A tyrosine sits on a loop of Ribonuclease 3 from Bartonella tribocorum, with acidic side chains nearby and helices rich in leucine and methionine making up much of the surrounding site. That surface is the target for a 78-residue helical minibinder. All structures here are computer-generated, and the effects on binding are predicted from them rather than measured.

Target sequence: MRRLMIDQLFKLTGHRFKDEEKLKRALTHASVQDSEQGNYERLEFLGDRVLGLLIAEMLYQLFPQASEGELSVRLNHLVNAQTCADIAREMRLPDMIQVGFEMRNFEGRRLINMHADVVEALIAVMYLDGGLESVRPFIQKYWQSRAKKMDAGRRDAKTELQEWAHIQGDAQPHYQVIKRSGPDHDPVFMVEVSISGFASEIGQGSSKRNAERMAAEKILRREGVWKTVEKNDYE

Starting binder, the first lead: DEEEELELQILVLKVAIVVNYQRFQKFLRENGIEPGGGDWSPEARAEIAFYLALFAALFRRLAELEEELEEVREAARQ

Folding the sequences together gives this model.
């Protein structure tokens, strides 16, 4: 056997944990063997794939009229580290950890990533214990309302276009005012949005921001990311 | 119920311990830190101190929850 965790911590610090058997029991729940073999993050790897699958399943069922592009953007948002960290907060995981005043000054980005990793690993452990059916209620409890809010709260067109362009090849939208007309108190702006490898679109509005938003919306509808509103959608 | 909620919290803590143990071992390997070594950088000492504080808090909390769970289970047997 390689060195015990307690022995390693003692040699590094001179501190010995008093409750060695509780430590051993806590470590046996998941495979400590992965760390001893140098195979770090295997639980997170598995959990990430299970999460992605169940979120895709949820989105497919919730939004039967959504295009593949719309589903992809929503999936990426729902599985990202920030969302996983937000769910850890809703679970009260930071309260469970309660590392005291010693840790109150650690950077929030590091804590966000740690909490997200724990959520993914938890999903993996649940999956290994009882398959997808053991995980699905957990996903429904914490992710379903978030997924539904994405549709009802319609995201800003410029933000969504930026995310879509990134998915397509790490491209970024560029906006340029191509015409300004009308009186100063009632102007009309025309803005062109360009993404490398895609045809541009022109939006029009009473401000630069509104014209930019309209231009972005036209690309989102043209590329099938946003569905065209039909007159029966209100029913 | 109260028993199921405590069981979930205990599972979460155990998973957090495992995840952070693996991150700690990865940190040690990537930085060439060996048990029994002596002269670590200030940055390495700070990171080790972070993990030690984290583990101490997690194991303290785990012990508290496990005791609470046993109390709930004893009450249910009466």
């Amino acid at each position: 056997m390689r060195r015990l965790m307690i022995d390693q911590l003692f040699k590094l610090t001179g501190h010995r944990f008093k409750d060695e058997e509780k430590l051993k029991r806590a470590l046996t729940h998941a495979s400590v063997q992965d760390s001893e073999q140098g195979n770090y993050e295997r639980l997170e790897f598995l959990g990430d794939r299970v999460l992605g699958l169940l979120i895709a399943e949820m989105l497919y069922q919730l939004f039967p009229q959504a295009s593949e592009g719309e589903l992809s953007v929503r999936l990426n948002h729902l599985v990202n580290a920030q969302t996983c960290a937000d769910i850890a907060r809703e679970m009260r995981l930071p309260d469970m950890i309660q590392v005291g005043f010693e840790m109150r000054n650690f950077e929030g980005r590091r804590l966000i990533n740690m909490h997200a990793d724990v959520v993914e690993a938890l999903i993996a452990v649940m999956y290994l214990d009882g398959g997808l059916e053991s995980v699905r209620p957990f996903i429904q409890k914490y992710w379903q309302s978030r997924a539904k809010k994405m549709d009802a709260g319609r995201r800003d067109a410029k933000t969504e276009l930026q995310e879509w362009a990134h998915i397509q090849g790490d491209a970024q939208p560029h906006y340029q005012v191509i015409k300004r007309s009308g009186p100063d108190h009632d102007p009309v702006f025309m803005v062109e949005v360009s993404i490398s490898g895609f045809a541009s679109e022109i939006g029009q509005g009473s401000s630069k921001r509104n014209a930019e938003r309209m231009a972005a919306e036209k690309i989102l509808r043209r590329e099938g990311v946003w569905k065209t509103v039909e007159k029966n959608d209100y029913e | 119920d109260e028993e199921e909620e405590l069981e979930l919290q205990i599972l979460v803590l155990k998973v957090a311990i495992v995840v952070n143990y693996q991150r700690f071992q990865k940190f040690l390997r990537e930085n060439g830190i060996e048990p029994g070594g002596g002269d670590w950088s200030p940055e390495a000492r700070a990171e080790i101190a972070f993990y030690l504080a984290l583990f101490a808090a997690l194991f303290r909390r785990l012990a508290e929850l496990e005791e609470e769970l046993e109390e709930v289970r004893e009450a249910a047997r009466q």

Q: Does K14V+V15L do anything to binding at all?

A: Not really; it is predicted to be neutral, and the lead stays. In the binder's first helix, position 14 loses its charge and moves from target A26 to K24. V15 lies against target A121, L122 and V125, whereas the longer leucine meets L27 and L122, perhaps an even trade of hydrophobic contacts.

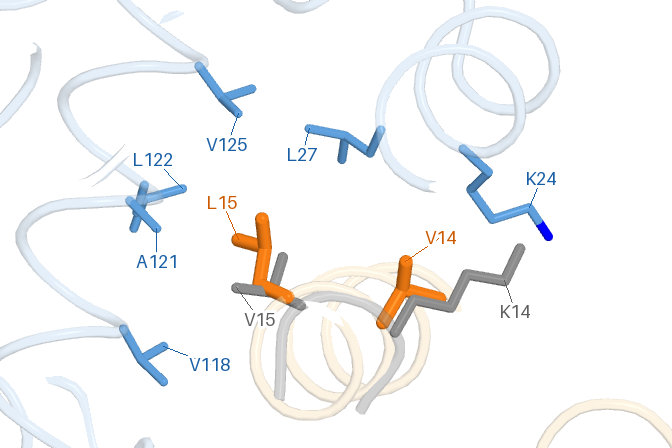
V15L and K14V near target K24, L27 and L122, with old side chains gray, new ones orange and target residues blue. Only one of the repeated predictions is pictured each time, with dashes for its possible hydrogen bonds; the text goes by what most predictions agree on, which may be fewer bonds.

Q: Could you tell me whether V15W+Q22T+A56M loses or gains affinity relative to the current lead?

A: It loses predicted affinity. Binder W15 reaches target L27 and V118 but gives up V125, and the binder shifts, possibly to accommodate the bulky ring. Binder T22 rests on target Y40 and E41, which glutamine only grazes, while M56 in the second helix finds no steady partner. No change can be blamed alone.

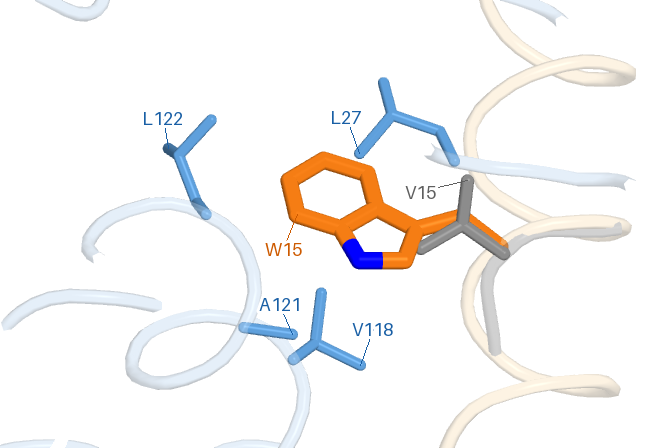
V15W among target L27, V118, A121 and L122.

Q: What is R23H+K26R likely to do to binding?

A: Probably diminish it, though the prediction is uncertain. Binder R23 forms a salt bridge with target D117; histidine instead hydrogen-bonds to E41, E44 and D117. Binder R26 keeps the lysine's contact with target Y40 and its bridge to E41. Giving up a positive charge beside this acidic patch may be the cost.

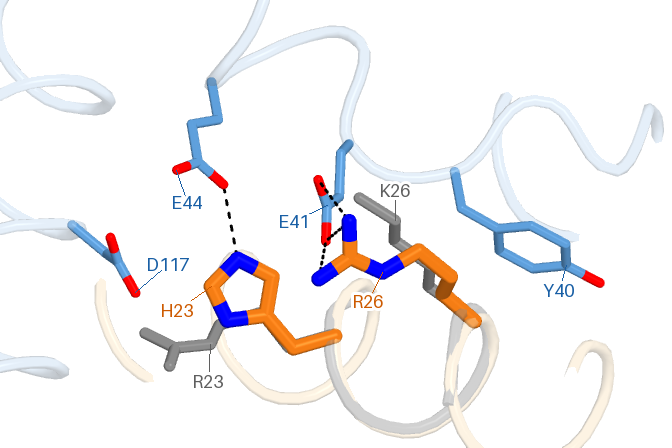
R23H and K26R beside target Y40, E41, E44 and D117.

Q: How does binding shift, if at all, with K14L+V19L+F24Y?

A: Predicted binding shifts downward. In the current lead, K14 touches target A26, V19 sits on target V118, and F24 has no regular partner. The mutant cannot be placed reliably on the target, so there are no new contacts to explain the loss.

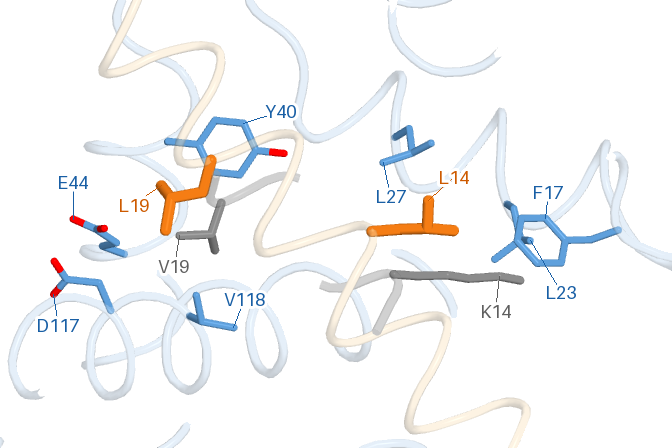
V19L and K14L, with target L23, L27, D117 and V118.

Q: In your view, does R23H+K26R+F50Y make the binder stick better?

A: Yes, modelled binding improves, and this mutant becomes the current lead. Binder H23 hydrogen-bonds to target E44, and R26 still pairs with target E41. In the second helix, Y50 lies against target M103, F106 and R110, just as phenylalanine does. Since R23H+K26R alone is probably harmful, F50Y appears to make the difference here, although its hydroxyl shows no new bond to explain why. The binder also shifts, letting its Q22 hydrogen-bond to the backbone of target A30.

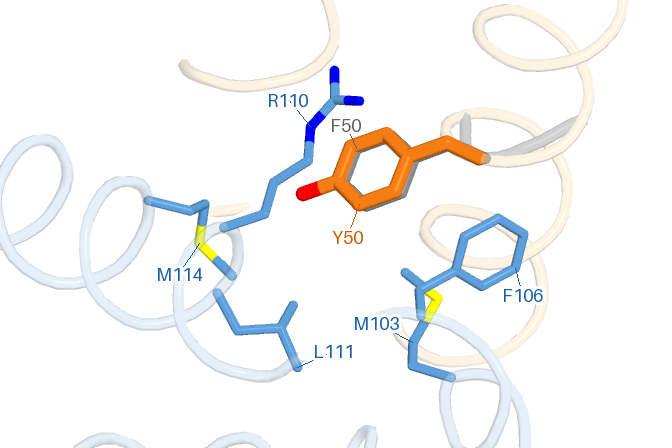
F50Y beside target M103, F106 and R110.

Q: True or false: with L8Y+H23I+Q25H, the binder no longer binds as well as the current lead.

A: True; it is predicted to bind far less well. In the lead, L8 touches target I6, H23 meets target E44 and D117, and Q25 rests on target Y40. Isoleucine cannot supply histidine's hydrogen bond, which may matter, but no trustworthy arrangement emerges to check this.

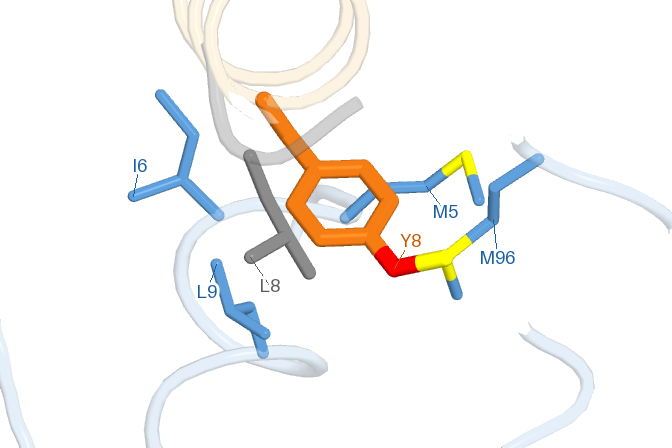
L8Y, with target M5, I6, L9 and M96.

Q: Does Q22I+H23R+Y50V have any effect on binding?

A: Yes, it greatly weakens predicted binding, and the mutant's placement is uncertain. Binder I22 cannot make glutamine's hydrogen bond to the backbone of target A30, and V50 offers no ring to target M103, F106 and R110. Either could contribute, and the effect of restoring binder R23 cannot be separated from theirs.

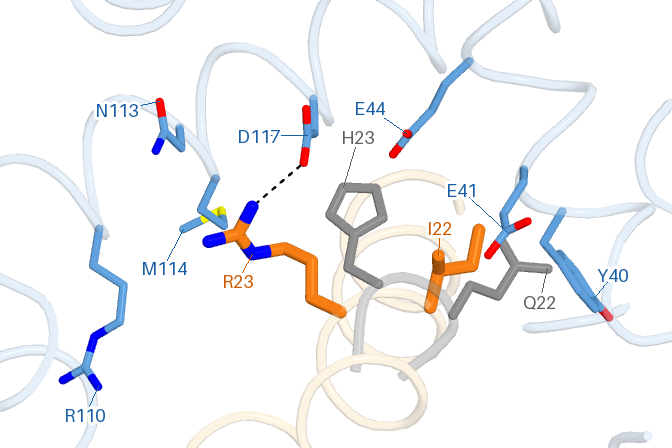
Q22I and H23R, with target Y40, E41, E44 and D117.

Q: Does L8's neighbourhood in the binder, changed by Q9W+Y21Q+Q22Y along the first helix, give more or less affinity than the current lead?

A: Much less, by prediction. Binder W9 adds target F10 to its contact with M96, and Q21 stays on target S31. Binder Y22 hydrogen-bonds to target E41 instead of the A30 backbone. As the binder moves, its V12, H23 and Q25 lose target M96, D117 and Y40, respectively. The new rings may win local contacts at the expense of the overall fit.

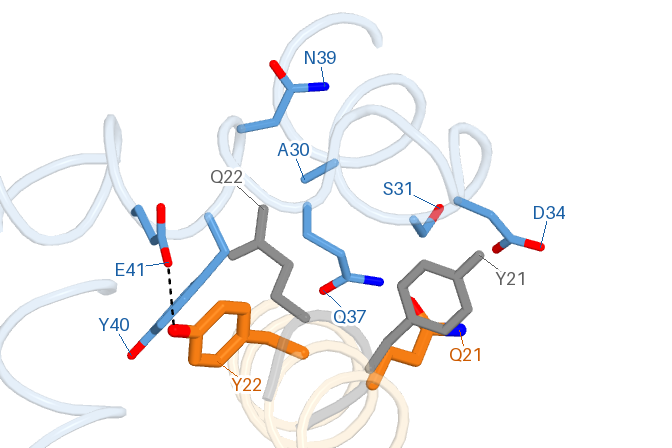
Q22Y and Y21Q near target A30, S31, Y40 and E41.

Q: What would V12L+V18F+E64R be expected to do to binding?

A: It is expected to enhance it, and all three changes carry forward. Binder position 12 moves from target M96 to M91 and L93, while position 18 moves from target L27 and S31 to A30 and L43. Larger hydrophobic side chains plausibly fill these spaces better. Binder position 64 has no steady contact before or after, though its charge reversal could contribute.

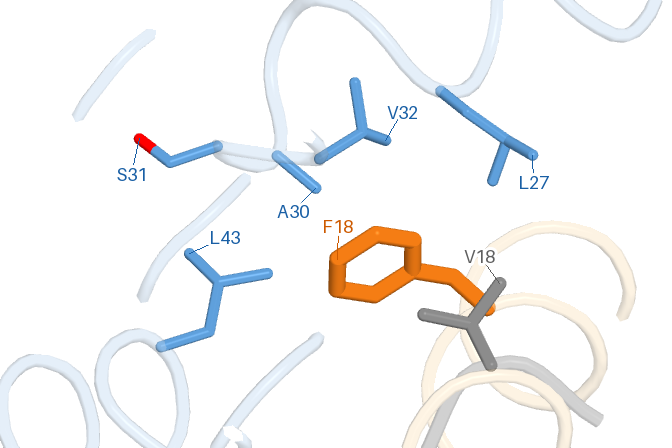
V18F among target L27, A30, S31 and L43.

Q: Can you tell me which way binding moves, if at all, with Y50F+R61A?

A: It moves upward in the prediction, making this the current lead. Binder F50 keeps target F106 and R110 but leaves M103, so the hydroxyl is evidently dispensable here. Binder A61 touches target I97 as well as M96; a small nonpolar residue may let the second helix settle closer there. Neither change is tested alone.

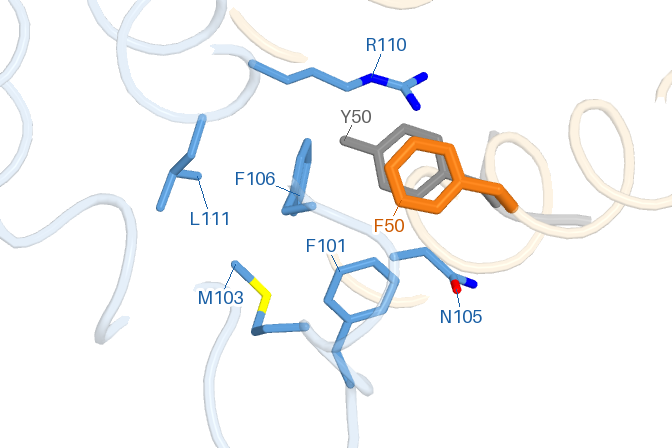
Y50F beside target M103, F106 and R110.

Q: I would appreciate your view: does Y21A+F24Y+A63E make the binder hold on better?

A: No, computed binding stays roughly where it is, and the lead is kept. Binder Y21 lies on target M5 and L9, whereas alanine touches I6. Binder Y24 and E63 have no lasting partners, and their predecessors have little or no contact either. The ring at position 21 seems expendable in this combination.

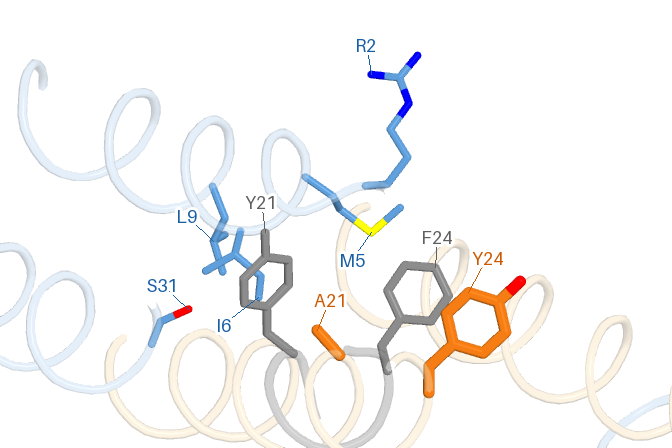
Y21A and F24Y, with target M5, I6 and L9.

Q: True or false: L11W+F18W+R29H binds less well than the current lead.

A: True, and by a large predicted margin. Binder position 11 leaves target L122 for A26 and V125. Binder W18 keeps target L27, A30 and L43, exchanging S31 for M5. Binder H29 merely brushes target Y40, which arginine both rests on and hydrogen-bonds to. That loss, or crowding by the tryptophans, could be responsible.

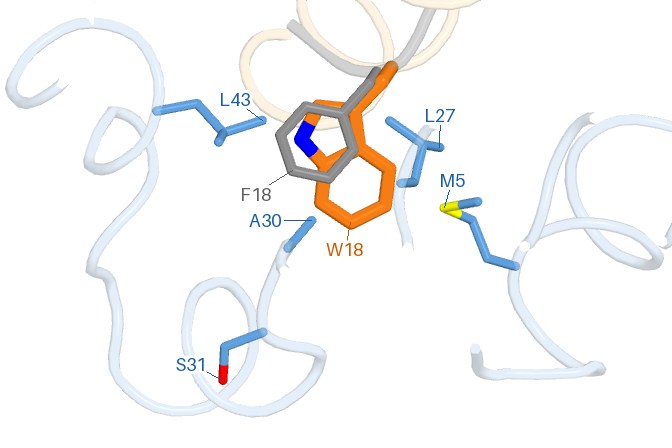
F18W among target M5, L27, A30 and L43.

Q: Does E5D+F50M alter binding at all?

A: Not appreciably in the prediction, so the lead stands. Binder D5 gains a salt bridge with target K141, while M50 keeps target F106 but loses R110. Elsewhere, binder Q22 and R29 let go of target Y40. Gains and losses may cancel.

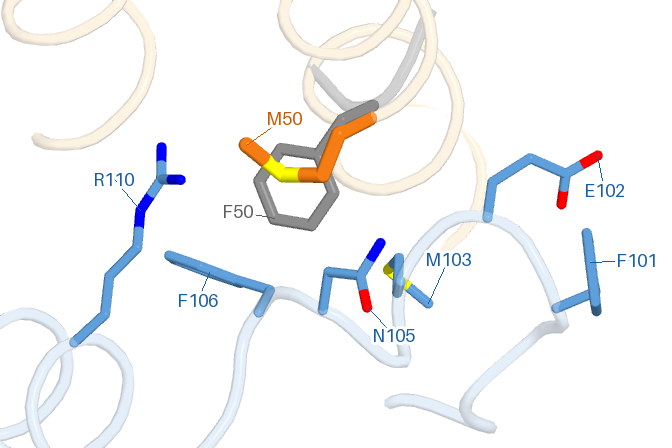
F50M near target M103, F106 and R110.

Q: Would you tell me whether F18G+A53V+R64N gains or loses affinity against the current lead?

A: It loses a great deal of predicted affinity. Binder F18 nestles among target L27, A30, S31 and L43; glycine scarcely reaches the target and also tends to destabilize helices. Binder N64 lacks the hydrogen bond that R64 makes in the current lead to the backbone of target M96. New contacts from binder V53 to target V99 and M103 apparently cannot compensate.

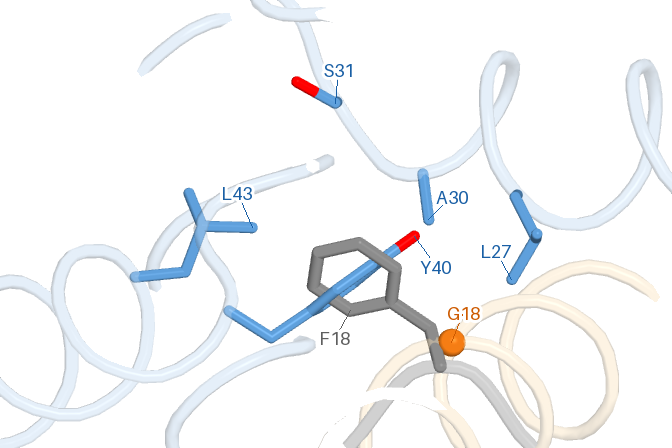
F18G, with target L27, A30, S31, Y40 and L43.

The best design overall is the starting binder with V12L+V18F+R23H+K26R+R61A+E64R, position 50 having returned to phenylalanine. It is predicted to bind far better than the start, with a confidently modelled interface.

Final sequence: DEEEELELQILLLKVAIFVNYQHFQRFLRENGIEPGGGDWSPEARAEIAFYLALFAALFRALARLEEELEEVREAARQ

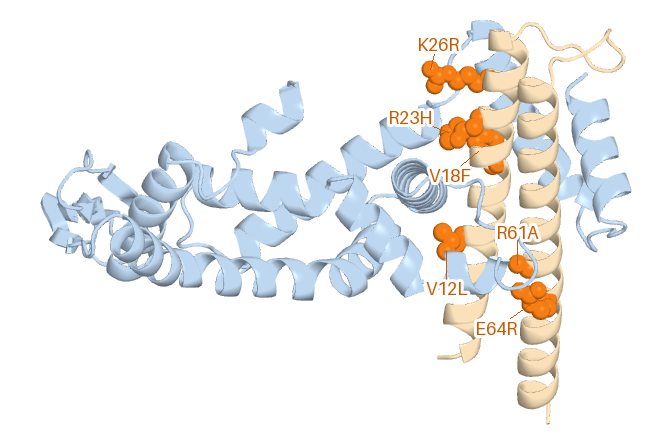
The whole final complex, with the target pale blue, the binder pale orange and side chains that differ from the start as orange spheres.

The predictions favor a hydrophobic face on the binder's first helix: L8 and L12 against target M91, L11 and V15 against target L122, and F18 between target L27 and L43. Further along, they favor polar side chains, with binder Q22, Q25, R26 and R29 around target Y40, R26 pairing with target E41, and H23 beside target D117. On the second helix, they favor a sizeable, mostly nonpolar residue at 50 against target F106, and a small A61 by target M96 and I97, with binder R64 reaching the nearby backbone.

Since the changes come in groups, the warnings are tentative. The predictions disfavor combinations that put tryptophan at binder positions 9, 11, 15 or 18, strip position 18 to glycine, or place isoleucine at 22 or 23, facing the target's acidic patch.